# Walking a nanobody across the R17–R23 face of an AsnC/Lrp-type regulator

The target is the ligand-binding domain of an AsnC/Lrp-family transcription regulator from the TACK group of archaea.

Target sequence: MKAFVEIKIEAGANIERIIQLLRSTEGVKEAFAVTGHTDIIASVEASDLKGIADVVTQKIHAIKGIDNTETMVCVED

The binder is a nanobody, numbered sequentially along the chain shown rather than by an antibody scheme.

Starting nanobody: QVQLQESGGGLVQAGGSLRLSCAASGSDIRLYNVGWYRQAPGKQREFVAISDDYDAEYAGSVKGRFTISRDNAKNTVYLQMNSLEPEDTAVYYCNVMEDYTMYWGQGTQVTVSA

The two are predicted to dock like this:
Amino acid sequence: MKAFVEIKIEAGANIERIIQLLRSTEGVKEAFAVTGHTDIIASVEASDLKGIADVVTQKIHAIKGIDNTETMVCVED
Amino acid sequence: QVQLQESGGGLVQAGGSLRLSCAASGSDIRLYNVGWYRQAPGKQREFVAISDDYDAEYAGSVKGRFTISRDNAKNTVYLQMNSLEPEDTAVYYCNVMEDYTMYWGQGTQVTVSA
């Protein structure tokens, strides 16, 4: 099961450190700084919806400097 | 390309101390955040600490017991681990990100006996 996570960071946060931490996190497959309405797009993989939610709530939100996330679960299985 | 080698692991009794080293070659360590992670058998990889030349962040479970320091002349980052508990038993890895590519060391085993 795959999801994309839009990540907004706090003002003045170290985006390169946050990306390194995201890319070091089990369950996070990719993380990129982007232009537009959000700051980072990450891809997350897990066996089920609970696994996706656990990566986002337990691991991604534990990273200092993350302000807000929005999770978009892929409808393709 | 940067290469990393961890060392300093070993067997220690609970309450003891170890200092891990993350030695870099092929690049200047001052350019990077250096992350520390650990993985116990059958568990997922866990964040321990991350630092640059100016500040460091620690996982809540190690804060106050573990300290990062740097020796830029030796191109090496240290993780001082004090008040070790059996729950700290794991393989410890360091990493850097260079040009949006992650580089990991091979790991060093830390074993804390009761």

Every structure and every verdict on binding below is computed from a modelled interface; nothing here has been measured.

## CDR3 and CDR1 over R17, Q20 and R23

The first mutant changes one CDR3 residue, Y100K. It was evaluated for its effect on binding to the target, and the predicted call is strongly unfavorable. In the starting design, the binder's Y100 packs against the target's R23 and makes a hydrogen bond to it through its own backbone. With K100, the model no longer settles on a reliable arrangement. A likely reason is charge: lysine brings a positive group close to the positive R23 and gives up the aromatic ring. The starting design remains the best design so far.

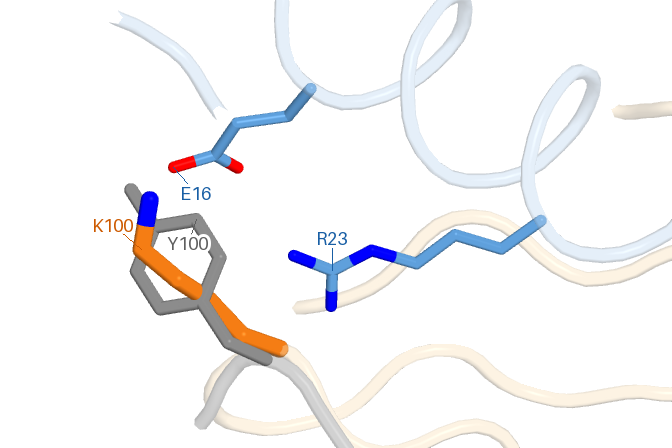
Close-up of Y100K, with the old side chain in gray, the new one in orange and the target's E16 and R23 in blue; the mutant is laid onto the earlier design's pose. In every panel, a dashed line is a polar contact in that particular model; the text counts only contacts that most of the models share.

Next comes N33D, in CDR1. With this mutation in place, binding to the target is predicted to be far weaker than for the best design so far. N33 packs on the target's R17, hydrogen-bonds to it, and reaches Q20 through a backbone hydrogen bond. None of this survives in a dependable model of the D33 mutant. That is surprising, since a negative aspartate should suit a positive arginine, and the contacts do not explain it. N33 stays.

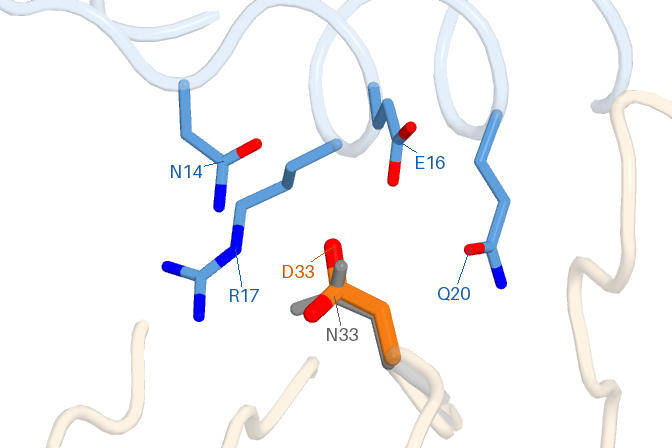
Close-up of N33D near the target's N14, E16, R17 and Q20, with the mutant laid onto the earlier design's pose.

The third mutant carries two mutations, G35I in CDR1 and N95I in CDR3. With G35I/N95I, predicted binding comes out far weaker than for the best design so far. G35 makes only a glancing contact with the target's Q20, while N95 hydrogen-bonds to both Q20 and S24. The double mutant has no trustworthy pose. Isoleucine cannot make side-chain hydrogen bonds, which may account for part of the loss, but its added bulk at position 35 could matter too. The two effects cannot be separated here, and neither mutation is kept.

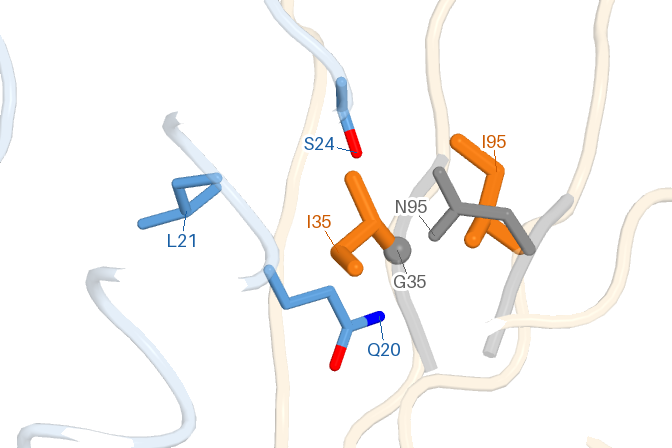
Close-up of G35I and N95I near the target's Q20, L21 and S24, with the mutant laid onto the earlier design's pose.

M97R, also in CDR3, follows. Logged as a prediction, affinity for the target is much worsened. M97 packs on four target residues: E16, I19, Q20 and R23. After the change to arginine, the model finds no stable placement. The probable cause is the swap of a flexible, nonpolar side chain for a charged one at a spot that includes the nonpolar I19 and the positive R23. M97 is retained.

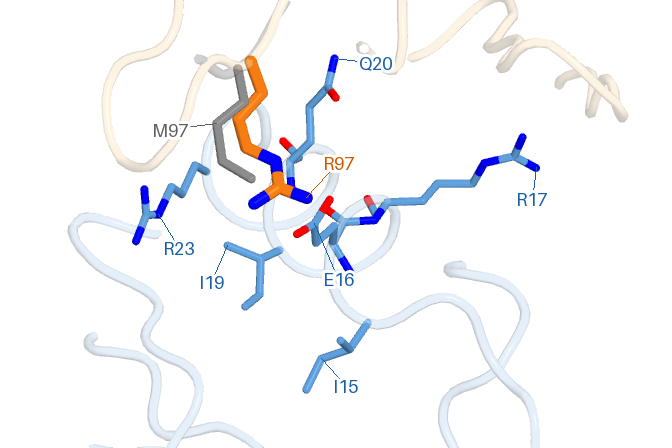
Close-up of M97R near the target's I15, E16, R17, I19, Q20 and R23, with the mutant laid onto the earlier design's pose.

## CDR2 acids facing R17

E57Q removes a negative charge from CDR2 while keeping the side chain's length. Predicted binding by the E57Q mutant trails that of the best design so far by a wide margin. E57 forms a salt bridge with the target's R17 and packs on K64. The glutamine version yields no pose the model can stand behind. Both target residues are positive, so the lost charge is the natural suspect. E57 is kept.

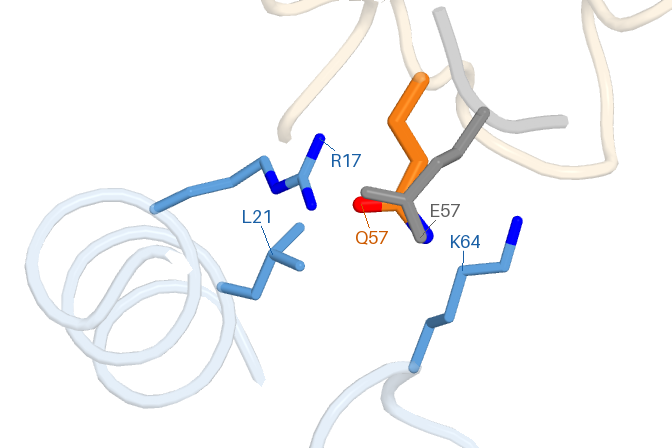
Close-up of E57Q near the target's R17, L21 and K64.

Two positions away in the same loop, the next mutation is D55L. It was evaluated for its effect on binding to the target, and the call, again a prediction, is heavily unfavorable. D55 also makes a salt bridge with R17. Leucine has no charge to offer the arginine, and the modelled complex loses its definition. D55 remains in the best design so far.

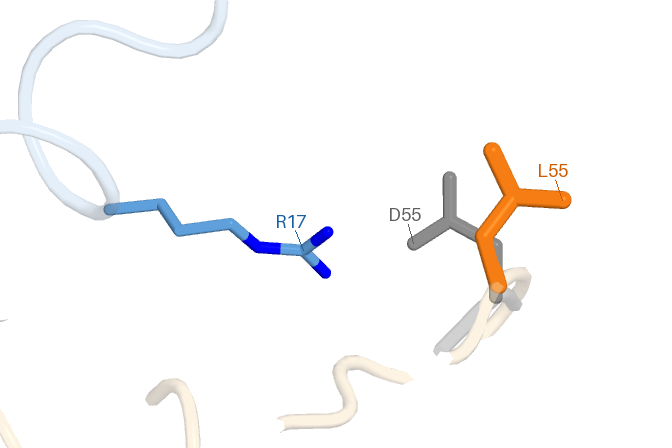
Close-up of D55L near the target's R17, with the mutant laid onto the earlier design's pose.

D55Q tries a polar but uncharged side chain at the same place. With it, binding to the target is predicted to be much weaker than for the best design so far. Here the details of the model are informative: Q55 only grazes R17 and K64, with no salt bridge. Elsewhere, the binder loses N33's hydrogen bond to R17, R45's backbone hydrogen bond to E26 and N95's hydrogen bond to S24. Y100 gains packing on the target's E16, I19 and A33, but this does not make up the difference. Polarity alone seems a poor substitute for charge, and D55 stays.

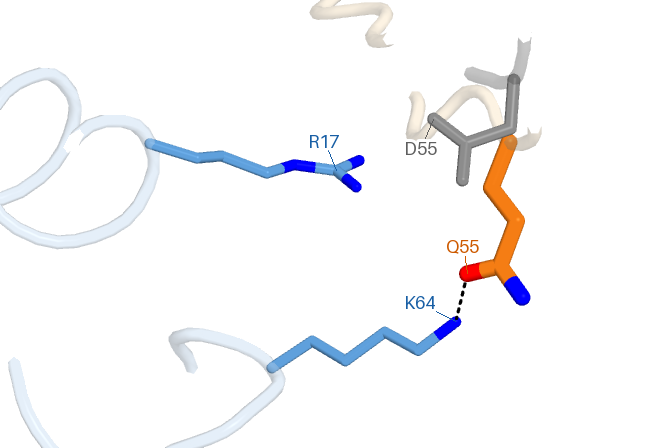
Close-up of D55Q near the target's R17 and K64.

## I50, M97 and D55 around the helix

I50L is a subtle change in CDR2, from one nonpolar side chain to another of the same size. With I50L, predicted binding comes out far weaker than for the best design so far. I50 packs on the target's R17 and L21, and the leucine mutant loses any well-defined pose. Since size and polarity are matched, the shape of the side chain may be what counts, though the contacts cannot prove it. I50 is not replaced.

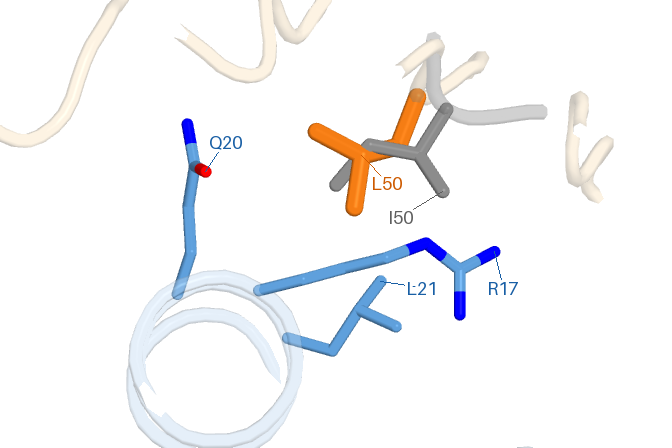
Close-up of I50L near the target's R17, Q20 and L21.

M97N revisits CDR3 with a shorter, polar side chain. Logged as a prediction: affinity for the target, greatly worsened. The packing of M97 on E16, I19, Q20 and R23 has no credible counterpart in the N97 model. Asparagine and the earlier arginine differ in size and charge, but both give up methionine's nonpolar character, which is the simplest inference that fits the pair. M97 stays in place.

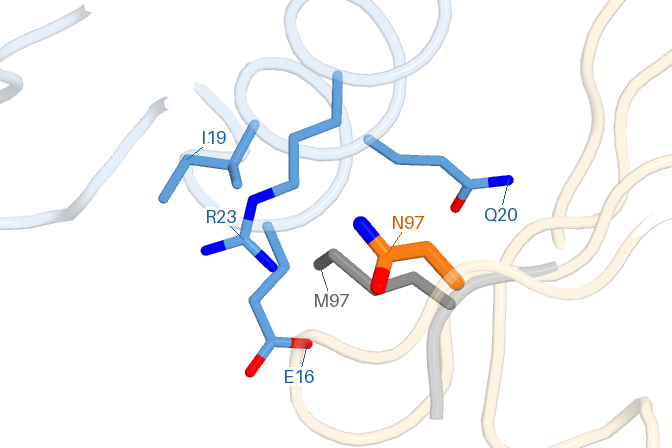
Close-up of M97N near the target's E16, I19, Q20 and R23, with the mutant laid onto the earlier design's pose.

D55Y puts a large aromatic residue in CDR2. Predicted binding by the D55Y mutant falls far short of that of the best design so far. The salt bridge to the target's R17 is gone, and no reliable pose replaces it. Leucine, glutamine and tyrosine are very different residues, yet all lack the negative charge, so charge remains the likeliest requirement. The aspartate is retained.

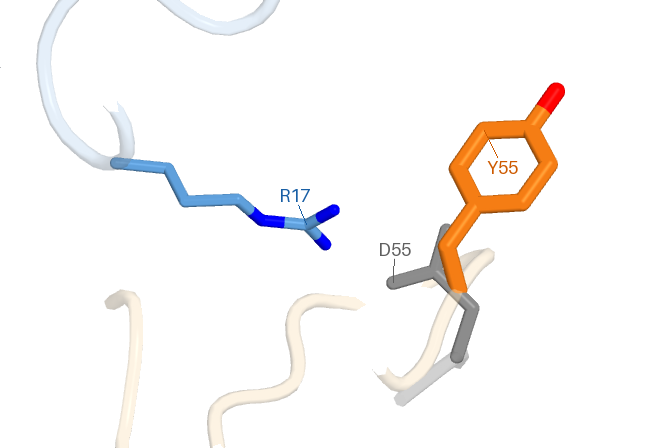
Close-up of D55Y near the target's R17.

## The far end of CDR3

T101E adds a negative charge beside Y100. It was evaluated for its effect on binding to the target, and the predicted call is neutral. T101 only brushes the target's R23, and E101 does no more. Opposite charges might have been expected to attract, but the model shows no salt bridge, which fits the unchanged result. The mutation is not adopted, so the starting design is still the reference.

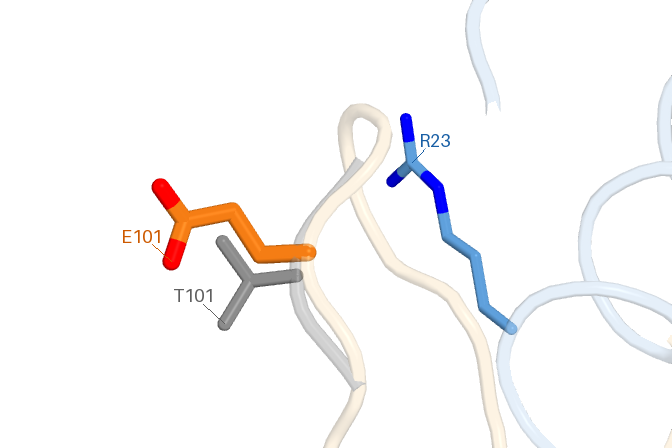
Close-up of T101E near the target's R23.

M102L exchanges one nonpolar CDR3 side chain for another. With it in place, binding to the target is predicted to be stronger than for the best design so far. M102 packs on the target's Q20 and R23; in this mutant, L102 is modelled packing on R23 alone. Fewer listed contacts do not explain a gain. Leucine is less flexible than methionine, which may help, but that is only a possibility. L102 is carried forward, and the mutants that follow are built on it.

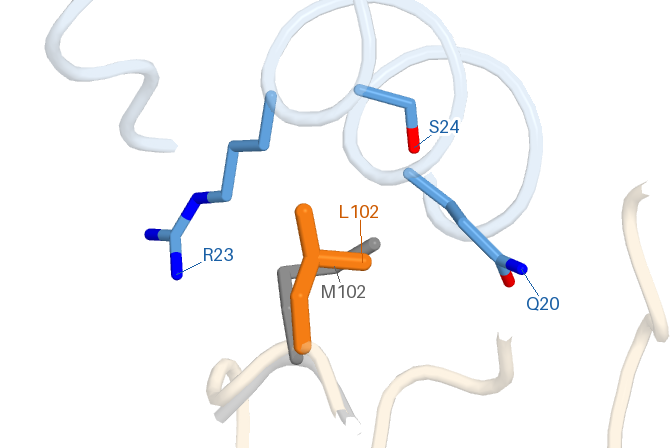
Close-up of M102L near the target's Q20, R23 and S24.

## Loop residues away from the target: L31 and E98

L31I is a conservative mutation in CDR1. With L31I, predicted binding comes out weaker than for the best design so far. Neither leucine nor isoleucine has a lasting contact with the target here. The one recorded change is at a distance: Y100 no longer packs on R23. An indirect effect through the binder's own loops is conceivable, but the contacts do not establish it. L31 stays.

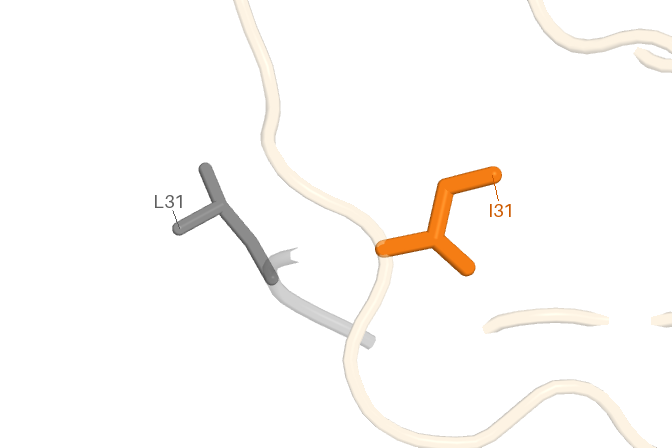
Close-up of L31I, where no target residue is close enough to be drawn.

E98Q removes a negative charge from CDR3. Logged as a prediction, affinity for the target is maintained. Position 98 has no steady contact with the target before or after, so a small effect is reasonable. Y100's packing on R23 disappears here as well, yet the outcome holds level, so that loss alone cannot be taken as decisive. E98 is kept.

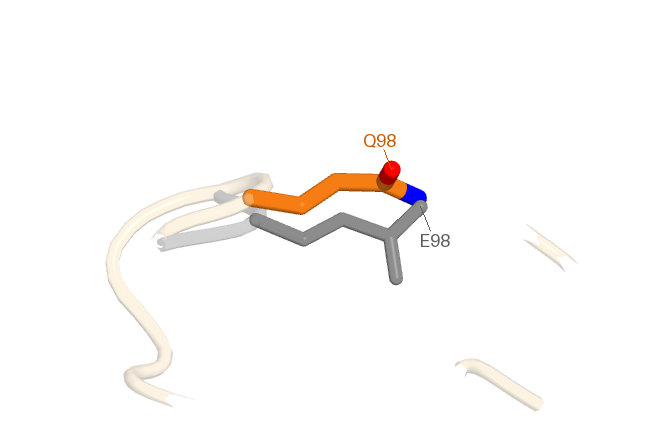
Close-up of E98Q, where no target residue is close enough to be drawn.

## CDR2 and CDR1 around R17

The next mutant combines I50V and D52S, both in CDR2. Predicted binding by the I50V/D52S mutant trails that of the best design so far by a large margin. In that design, I50 packs on the target's R17, Q20 and L21, and D52 forms a salt bridge with R17. The double mutant has no dependable pose. Valine is smaller and serine is uncharged, so either loss could contribute; the pair does not say which dominates. Both original residues remain.

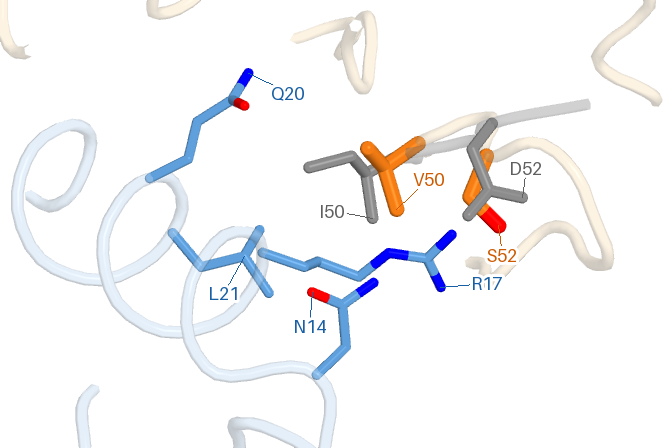
Close-up of I50V and D52S near the target's N14, R17, Q20 and L21, with the mutant laid onto the earlier design's pose.

Y32K/N33D changes two neighbors in CDR1. The pair was evaluated for its effect on binding to the target, and the predicted call is favorable. K32, like Y32, has no steady contact with the target. D33 keeps the packing on R17 and the backbone hydrogen bond to Q20, and it replaces N33's hydrogen bond to R17 with a salt bridge. Opposite charges plausibly help. Still, N33D alone fared very badly in the starting design, and this mutant differs by both K32 and L102, so the gain cannot be assigned to D33 by itself. Both mutations are carried forward.

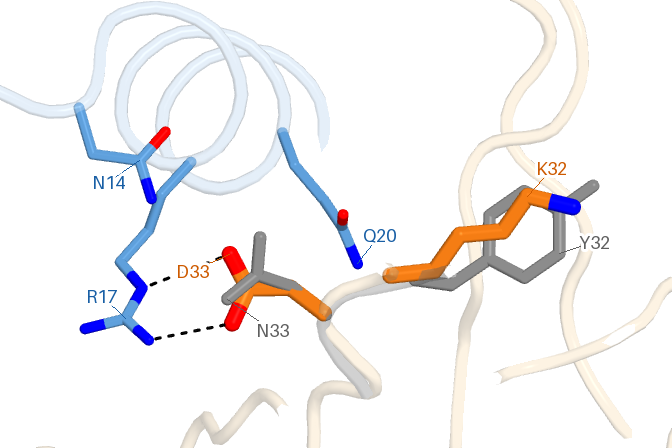
Close-up of Y32K and N33D near the target's N14, R17 and Q20.

I50Y places an aromatic ring in CDR2. With it in place, binding to the target is predicted to be far weaker than for the best design so far. I50's packing on R17, Q20 and L21 gives way to a model without a clear answer. Tyrosine is much bulkier than isoleucine and may simply not fit. I50 is retained.

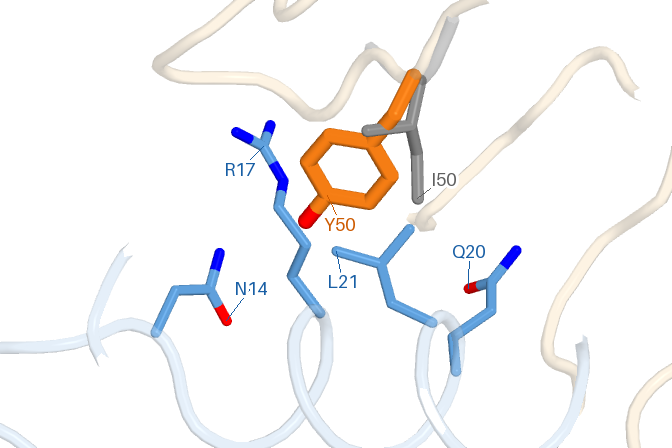
Close-up of I50Y near the target's N14, R17, Q20 and L21, with the mutant laid onto the earlier design's pose.

## CDR1 and CDR3 together

L31I/Y100K joins two mutations already seen separately. With both, predicted binding comes out far weaker than for the best design so far. I31 still has no steady contact. Y100's backbone hydrogen bond to R23 is lost, K100 only skims E16 and Q20, and M97 no longer packs on I19. Lysine's positive charge near R23 is again a plausible problem, though L31I may add to it. Neither mutation is kept.

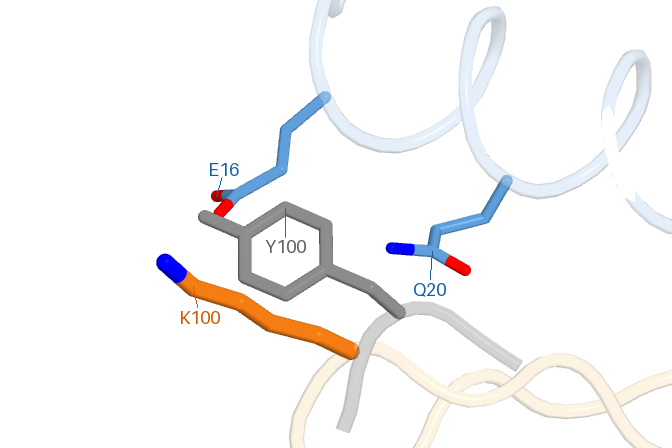
Close-up of Y100K near the target's E16 and Q20, with the old binder laid onto the new pose.

D33K/Y100W alters CDR1 and CDR3 at once. Logged as a prediction, affinity for the target is severely worsened. D33's salt bridge with R17 and Y100's backbone hydrogen bond to R23 both vanish from any reliable model. Lysine at 33 sets positive against positive at R17, a likely source of trouble. Whether tryptophan at 100 would be acceptable alone remains unknown. The best design so far is unchanged.

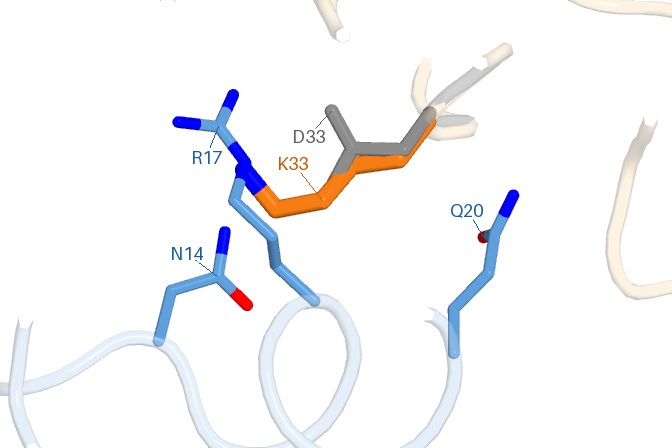
Close-up of D33K near the target's N14, R17 and Q20, with the mutant laid onto the earlier design's pose.

## The complete interface

The overall best design is the starting nanobody with Y32K/N33D/M102L, and it is predicted to bind far better than the start. In its model, D33, D52, D55 and E57 all form salt bridges with the target's R17, and L102 packs on Q20, R23 and S24.

Best design: QVQLQESGGGLVQAGGSLRLSCAASGSDIRLKDVGWYRQAPGKQREFVAISDDYDAEYAGSVKGRFTISRDNAKNTVYLQMNSLEPEDTAVYYCNVMEDYTLYWGQGTQVTVSA

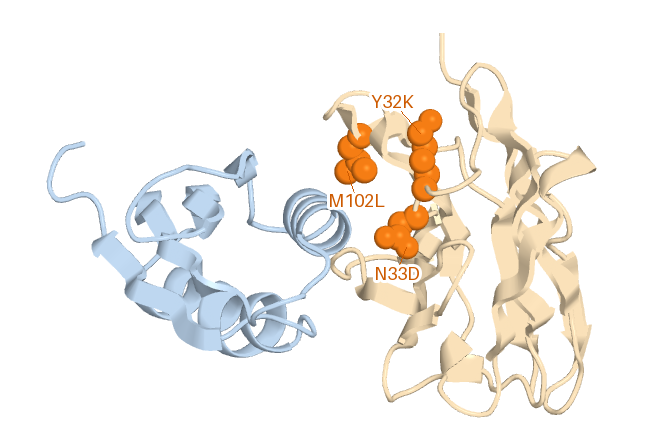
The whole final complex, with the target in pale blue, the binder in pale orange and the side chains that differ from the start as orange spheres.

## What this target wants from a binder

The predictions favor a cluster of negative side chains around the target's R17. The evidence is clearest at binder positions 55 and 57, where every uncharged replacement tried is predicted to be very costly. D52 probably belongs to the same group, but it was only changed together with I50. Aspartate at 33 is favored alongside K32 and L102, not in the starting design, so its value appears to depend on context.

Beside that charged cluster, position 50 favors isoleucine: leucine and tyrosine each fare far worse, and valine does so in company with D52S. Position 97 favors methionine's nonpolar side chain over arginine or asparagine, and position 102 favors leucine over methionine. N95 offers hydrogen bonds to Q20 and S24, but its only test also changed G35, so its importance is likely rather than shown.

Near R23, the predictions favor keeping Y100 and avoiding lysine there; tryptophan remains unresolved. Glutamate at 101 and glutamine at 98 are tolerated without benefit, whereas isoleucine at 31 is disfavored despite lacking direct contact. The framework contacts from Y37, Q44, R45, F47 and W104 were never varied, so they are best preserved but remain untested. Above all, avoid placing new positive charge against R17 or R23, and avoid neutralizing the acids that face R17.